Editing an antibody Fv against a putative amidase

The target is a putative amidase, or possibly one domain of it: MRPIRKIVIHCADTFHDMGVGADWVRNIHVNENGWRDIGYHYVITRDGEVEKGRDEAIAGAHVRGHNANSIGVCLIGGKARAFNGQHSNPANFTHKQWETLRNLVKQLLLEYPAAKVVGHCDLDSTKSCPSFDVVAWSKDL

The starting binder is an antibody Fv: VH: QVQLVESGGGLVKPGGSLRLSCAASGFDLSYYNMTWIRQAPGQGLEWVSYIKYNGSKIYYADSVKGRFTISRDNAKNSLFLQMNSLRVEDTAVYYCARQGDYGAMHVWGQGTTVTVSS VL: DIQMTQSPSSLSASVGDRVTITCRASQSISKYLNWYQQKPGKAPKLLIYAADYLESGVPSRFSGSGSGTDFTLTISSLQPEDFATYYCQQGPKSKGITFGQGTRLEIK

The site on the target spans a loop and helix from His16 to Trp24, a mostly charged patch of Arg46, Asp47, Glu49 and Glu51, and a region comprising Gln86, His87, Thr94, His95 and Lys96. The heavy chain covers the first two areas and shares the third with the light chain. Numbering is sequential along each chain rather than by an antibody scheme. All structures and effects here are a model's predictions, plausible but untested by experiment.

Round 1 combines heavy-chain G100Y with light-chain Y32L, and the predicted effect is strongly negative. Light-chain Tyr32 in CDR-L1 lies against target Lys96 and hydrogen bonds to its backbone, while Gly100 in CDR-H3 makes no lasting contact. The edited Fv cannot be placed reliably, so either the lost tyrosine or the added bulk could be responsible. The starting design remains the running best.

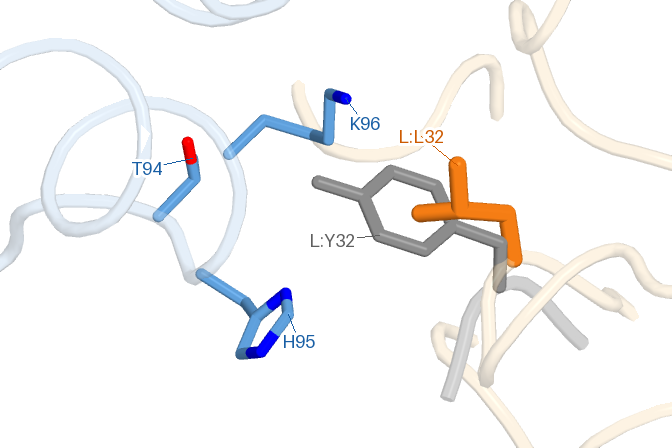
Light-chain Y32L, with the old side chain in gray, the new one in orange, and target Thr94, His95 and Lys96 in blue. Only one of the repeated predictions is pictured each time, with dashes for its possible hydrogen bonds; the discussion ignores those that don't recur across predictions.

Round 2 makes light-chain S94V and K95E in CDR-L3, with a positive predicted effect. Neither original residue holds on to the target. Val94 now grazes target Asp47, and Glu95 stays out of contact. Elsewhere, heavy-chain Tyr31 gains packing with target Val20, as does heavy-chain Asp101 with target Arg46, so the benefit may be indirect. Both edits enter the running best.

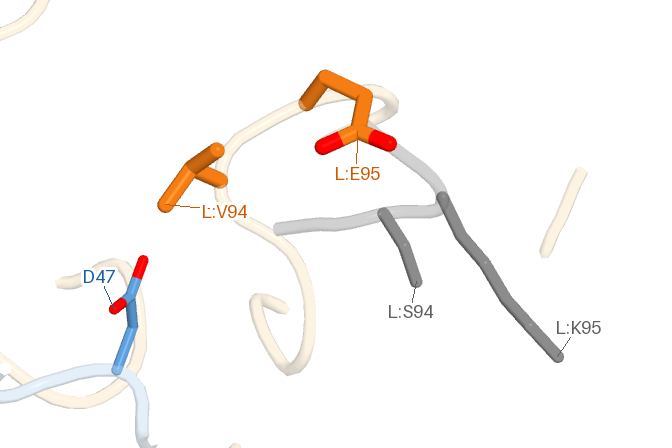
Light-chain S94V and K95E near target Asp47, with the old binder overlaid on the new pose.

In round 3, heavy-chain Y53N and N54R have a negative predicted effect and are dropped. Tyr53 in CDR-H2 rests on target Val20, Gly21 and Trp24 and hydrogen bonds to the backbone of the latter two. Asn53 keeps only the Val20 contact. Arg54 replaces a hydrogen bond to target Asp23 with a salt bridge and packs against Asp23 and Trp24, which apparently cannot make up for the missing ring.

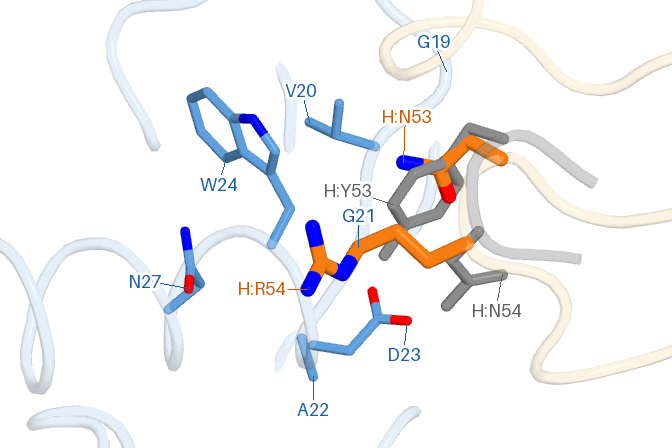
Heavy-chain Y53N and N54R beside target residues Gly19 through Trp24 and Asn27.

Round 4 tries heavy-chain D101Q alone. The predicted effect is strongly negative. Asp101 in CDR-H3 forms a salt bridge with target Arg46 and sits against both Arg46 and Thr94. Glutamine is longer and uncharged, and with it the model finds no convincing binding arrangement. Charge, fit or both may matter, and the aspartate stays.

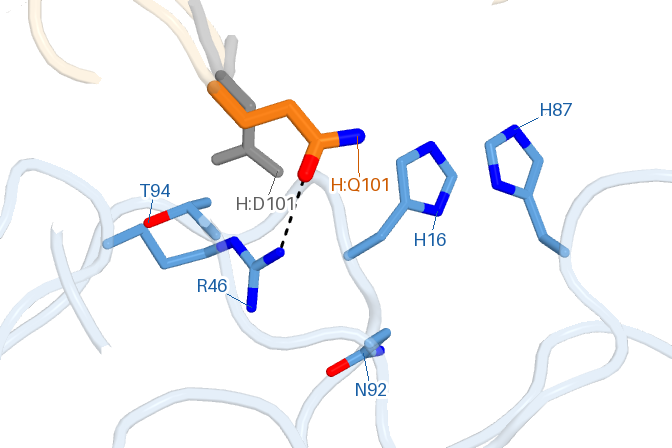
Heavy-chain D101Q with target His16, Arg46, His87, Asn92 and Thr94.

For light-chain L54I in round 5, the predicted effect is neutral. This CDR-L2 residue hydrogen bonds to target Gln86 through its own backbone, which isoleucine does just as leucine does. That probably explains why the swap matters so little, and the running best keeps Leu54.

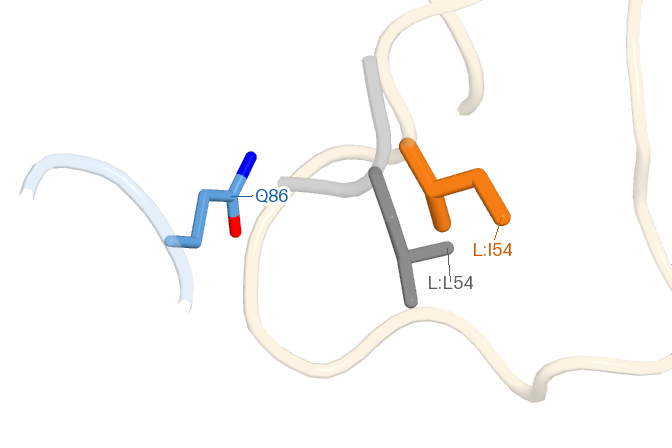
Light-chain L54I next to target Gln86.

Round 6 pairs heavy-chain Y53A with light-chain K31L, and the predicted effect is sharply negative. Ala53 gives up the tyrosine's packing and hydrogen bonds and only brushes target Gly19. Heavy-chain Asn33 also loses its bond to the Gly19 backbone, although heavy-chain Asn54 gains packing with target Asp23. Light-chain Leu31 lies against target His95 as the lysine did, making the lost ring the likelier cause. Neither edit is kept.

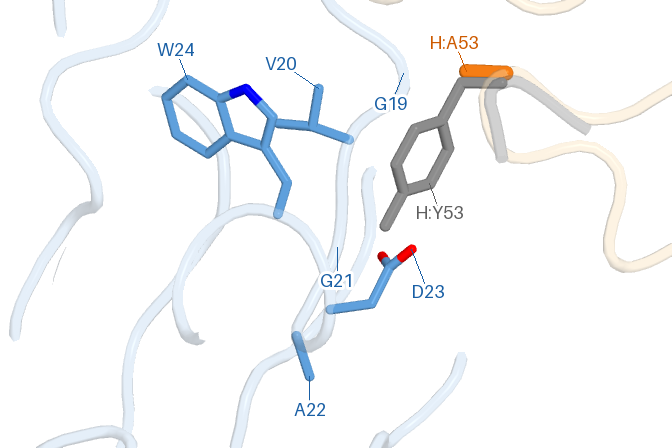
Heavy-chain Y53A with target residues Gly19 through Trp24.

Light-chain Y32D and P92L come together in round 7, where the predicted effect is neutral. Asp32 trades the tyrosine's packing and backbone bond at target Lys96 for a salt bridge to that lysine and a hydrogen bond to target His95. Leu92 preserves the proline's backbone bond to Lys96, while heavy-chain Tyr102 loses its bond to the His95 side chain. Gains and losses may cancel, and the running best is unchanged.

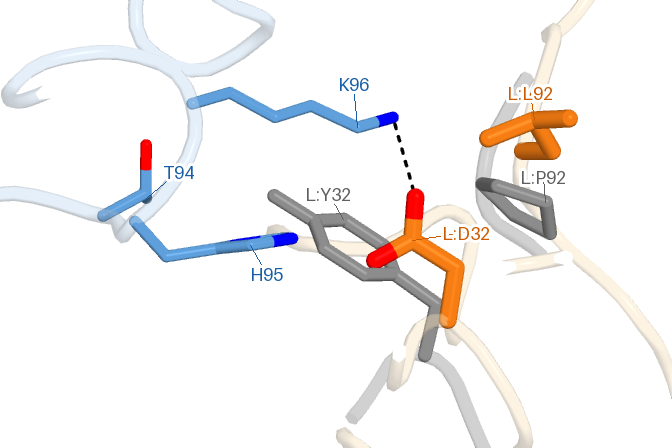
Light-chain Y32D and P92L with target Thr94, His95 and Lys96.

Round 8 tests heavy-chain Y53W, whose predicted effect is negative. Tryptophan lies across target Gly19, Val20, Asp23 and Trp24, but the tyrosine's bonds to the Gly21 and Trp24 backbone disappear. It bonds to the Gly19 backbone instead, and heavy-chain Asn33 loses its own bond there. Aromatic bulk alone seems insufficient at the start of this target helix, so Tyr53 stays.

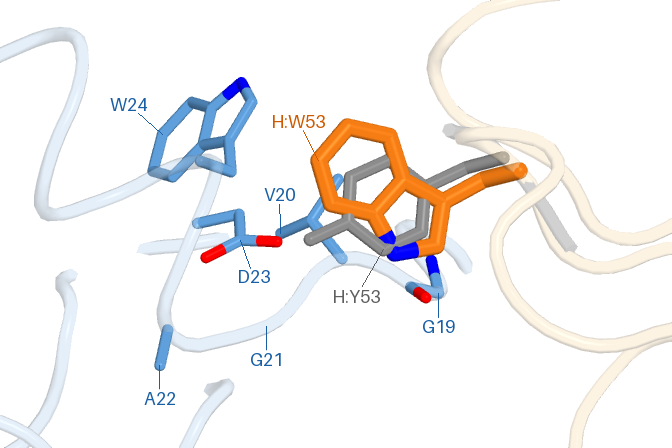
Heavy-chain Y53W with target residues Gly19 through Trp24.

Round 9 introduces heavy-chain N33R, and the predicted effect is positive. In place of the asparagine's hydrogen bond to the target Gly19 backbone, this CDR-H1 residue now reaches target Asp47, packing against it and forming a salt bridge. Heavy-chain Tyr32 also gains a hydrogen bond to target Asp17. A long, positive side chain appears well matched to this acidic spot, and Arg33 joins the running best.

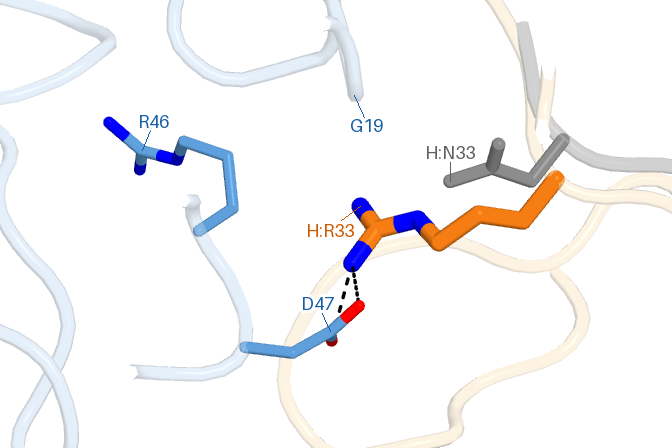
Heavy-chain N33R with target Gly19, Arg46 and Asp47.

With heavy-chain Y50D and Y102V in round 10, the predicted effect is strongly negative. Tyr50 only skims target Asp47, but an aspartate there could repel it. Tyr102 in CDR-H3 packs against target Thr94 and His95 and hydrogen bonds to the histidine's backbone and side chain, bonds that a valine side chain cannot make. No dependable pose emerges to separate these explanations, and both edits are discarded.

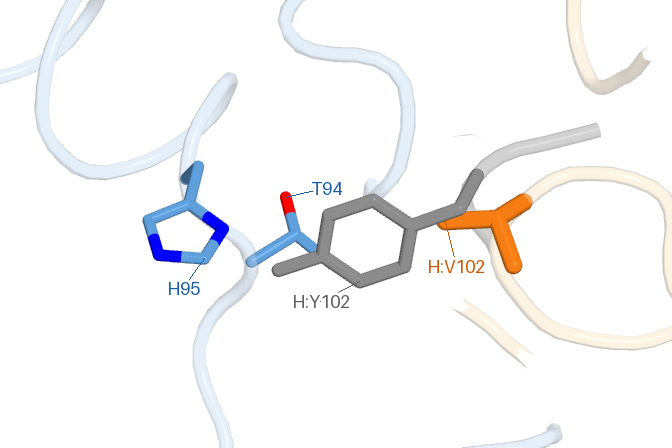
Heavy-chain Y102V with target Thr94 and His95.

Round 11 joins heavy-chain L29F to light-chain P92L, for a positive predicted effect. Pro92 has only a glancing contact with target Lys96 in the running best, whereas Leu92 packs against it and bonds to it through the binder's backbone. Leucine plausibly suits the lysine's hydrocarbon stem. Heavy-chain position 29 has no stable target contact with either residue, though it could shape CDR-H1, so neither edit can take sole credit. Both are carried forward.

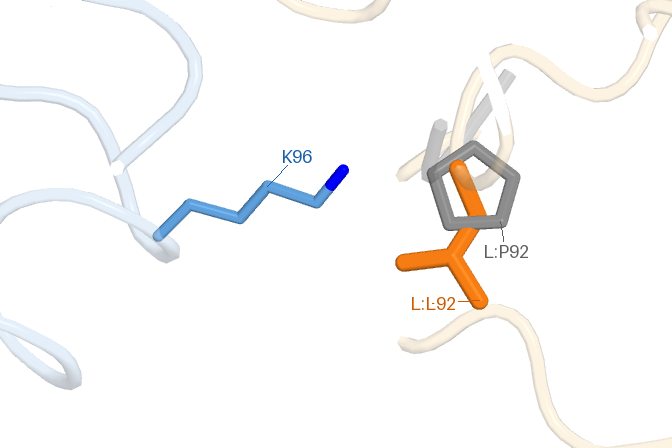
Light-chain P92L beside target Lys96.

In round 12 the edits are heavy-chain R33L and Y102K, and the predicted effect is heavily negative. Leucine cannot maintain the salt bridge to target Asp47, and lysine has no ring to lay against target Thr94 and His95. The pose becomes too uncertain to show which loss matters more. The running best stands.

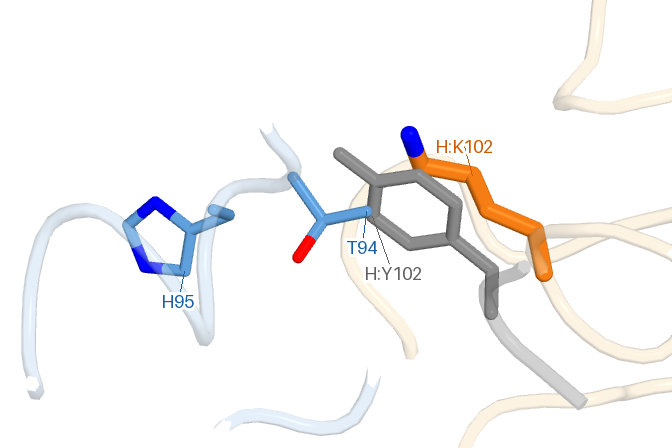
Heavy-chain Y102K with target Thr94 and His95.

Round 13 makes heavy-chain Y102F, and its predicted effect is strongly negative. Removing just the hydroxyl leaves a ring that still meets target His95, but without the hydrogen bonds or the Thr94 contact. Light-chain Lys31 and Leu92 also lose their packing on target His95 and Lys96, respectively. The hydroxyl may hold this whole corner in position, and Tyr102 is retained.

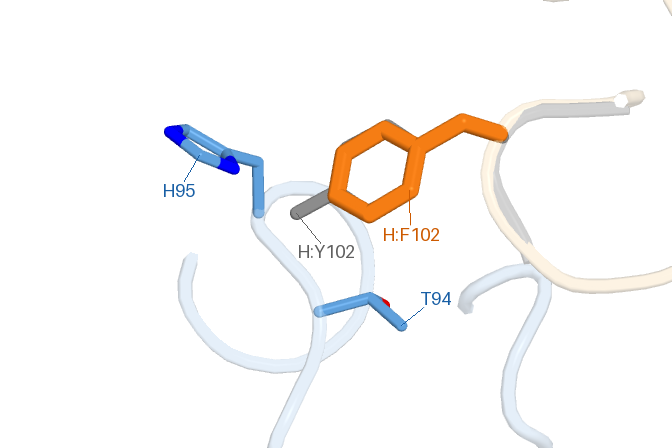
Heavy-chain Y102F with target Thr94 and His95.

Heavy-chain R98G accompanies Y102F in round 14, giving a strongly negative predicted effect. Gly98 loses the arginine's faint contact with target Asp17, and Phe102 again keeps only its packing on target His95. Heavy-chain Tyr53 gains a bond to target Asp23, but light-chain Tyr49 and Leu54 lose theirs to target His87 and Gln86. Since Y102F is so costly alone, this says little about R98G. Neither is adopted.

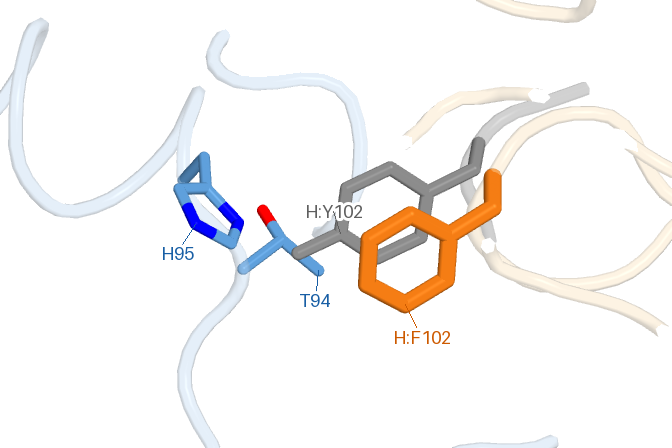
Heavy-chain Y102F, in the design also carrying R98G, with target Thr94 and His95.

Round 15 brings heavy-chain D101E and light-chain S56G. Their predicted effect is strongly negative. Glu101 preserves the salt bridge to target Arg46 but packs against His16 instead of Arg46 and Thr94. Gly56 loses a marginal contact with target Gln86, which light-chain Tyr53 now leans on. Heavy-chain Arg33 stops packing against target Asp47, and heavy-chain Tyr53 loses its bond to the target Trp24 backbone. The longer acid may shift the interface, although S56G could contribute. Both are set aside.

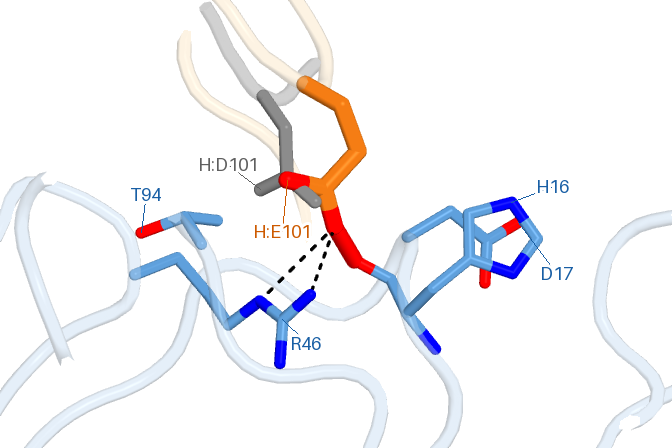
Heavy-chain D101E with target His16, Asp17, Arg46 and Thr94.

For round 16, heavy-chain Y32H and light-chain K31S, the predicted effect is neutral. His32 packs against target Asp17 like the tyrosine, with its hydrogen bond going to the backbone instead of the side chain. Ser31 reduces the lysine's contact with target His95 to a light touch, and heavy-chain Tyr102 loses its bond to the His95 side chain while keeping the backbone one. These changes seem tolerable, but the running best stays as it is.

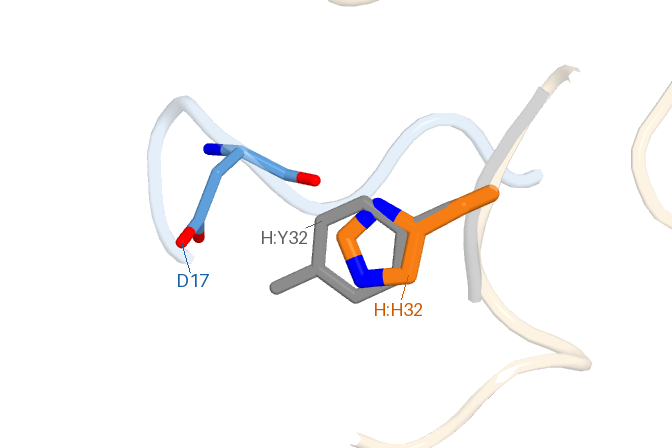
Heavy-chain Y32H beside target Asp17.

The best design overall comes from round 11 and carries heavy-chain L29F and N33R with light-chain P92L, S94V and K95E. It is predicted to be far better than the start, with a confidently modelled interface: VH: QVQLVESGGGLVKPGGSLRLSCAASGFDFSYYRMTWIRQAPGQGLEWVSYIKYNGSKIYYADSVKGRFTISRDNAKNSLFLQMNSLRVEDTAVYYCARQGDYGAMHVWGQGTTVTVSS VL: DIQMTQSPSSLSASVGDRVTITCRASQSISKYLNWYQQKPGKAPKLLIYAADYLESGVPSRFSGSGSGTDFTLTISSLQPEDFATYYCQQGLKVEGITFGQGTRLEIK

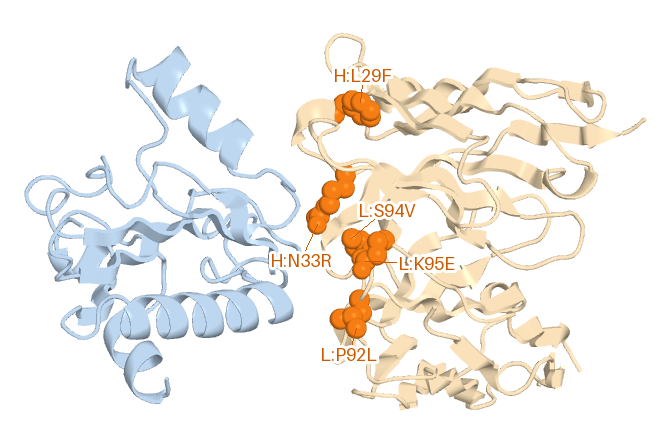
The final complex, with the target in pale blue, the binder in pale orange, and side chains that differ from the start as orange spheres.

For this target, the predictions favor an interface carried by heavy-chain Tyr53, Asp101 and Tyr102. The tyrosines combine ring packing with hydrogen bonds to the target backbone, Tyr53 at Gly21 and Trp24, and Tyr102 at His95. Between them, position 101 appears to need a short acid facing target Arg46. The target's acidic patch favors positive partners: heavy-chain Arg33 for Asp47, alongside the untested heavy-chain Lys52 and Lys57 at Glu49 and Glu51. Light-chain Leu92 against target Lys96 and the light-chain Val94 and Glu95 pair are also favored, though on evidence from combined edits.

There seems to be more freedom at heavy-chain position 32 and light-chain positions 31, 32 and 54, where some substitutions keep contact with the target at little predicted cost. The predictions argue against shrinking or enlarging heavy-chain Tyr53, neutralizing or lengthening heavy-chain Asp101, and replacing heavy-chain Tyr102, even with phenylalanine.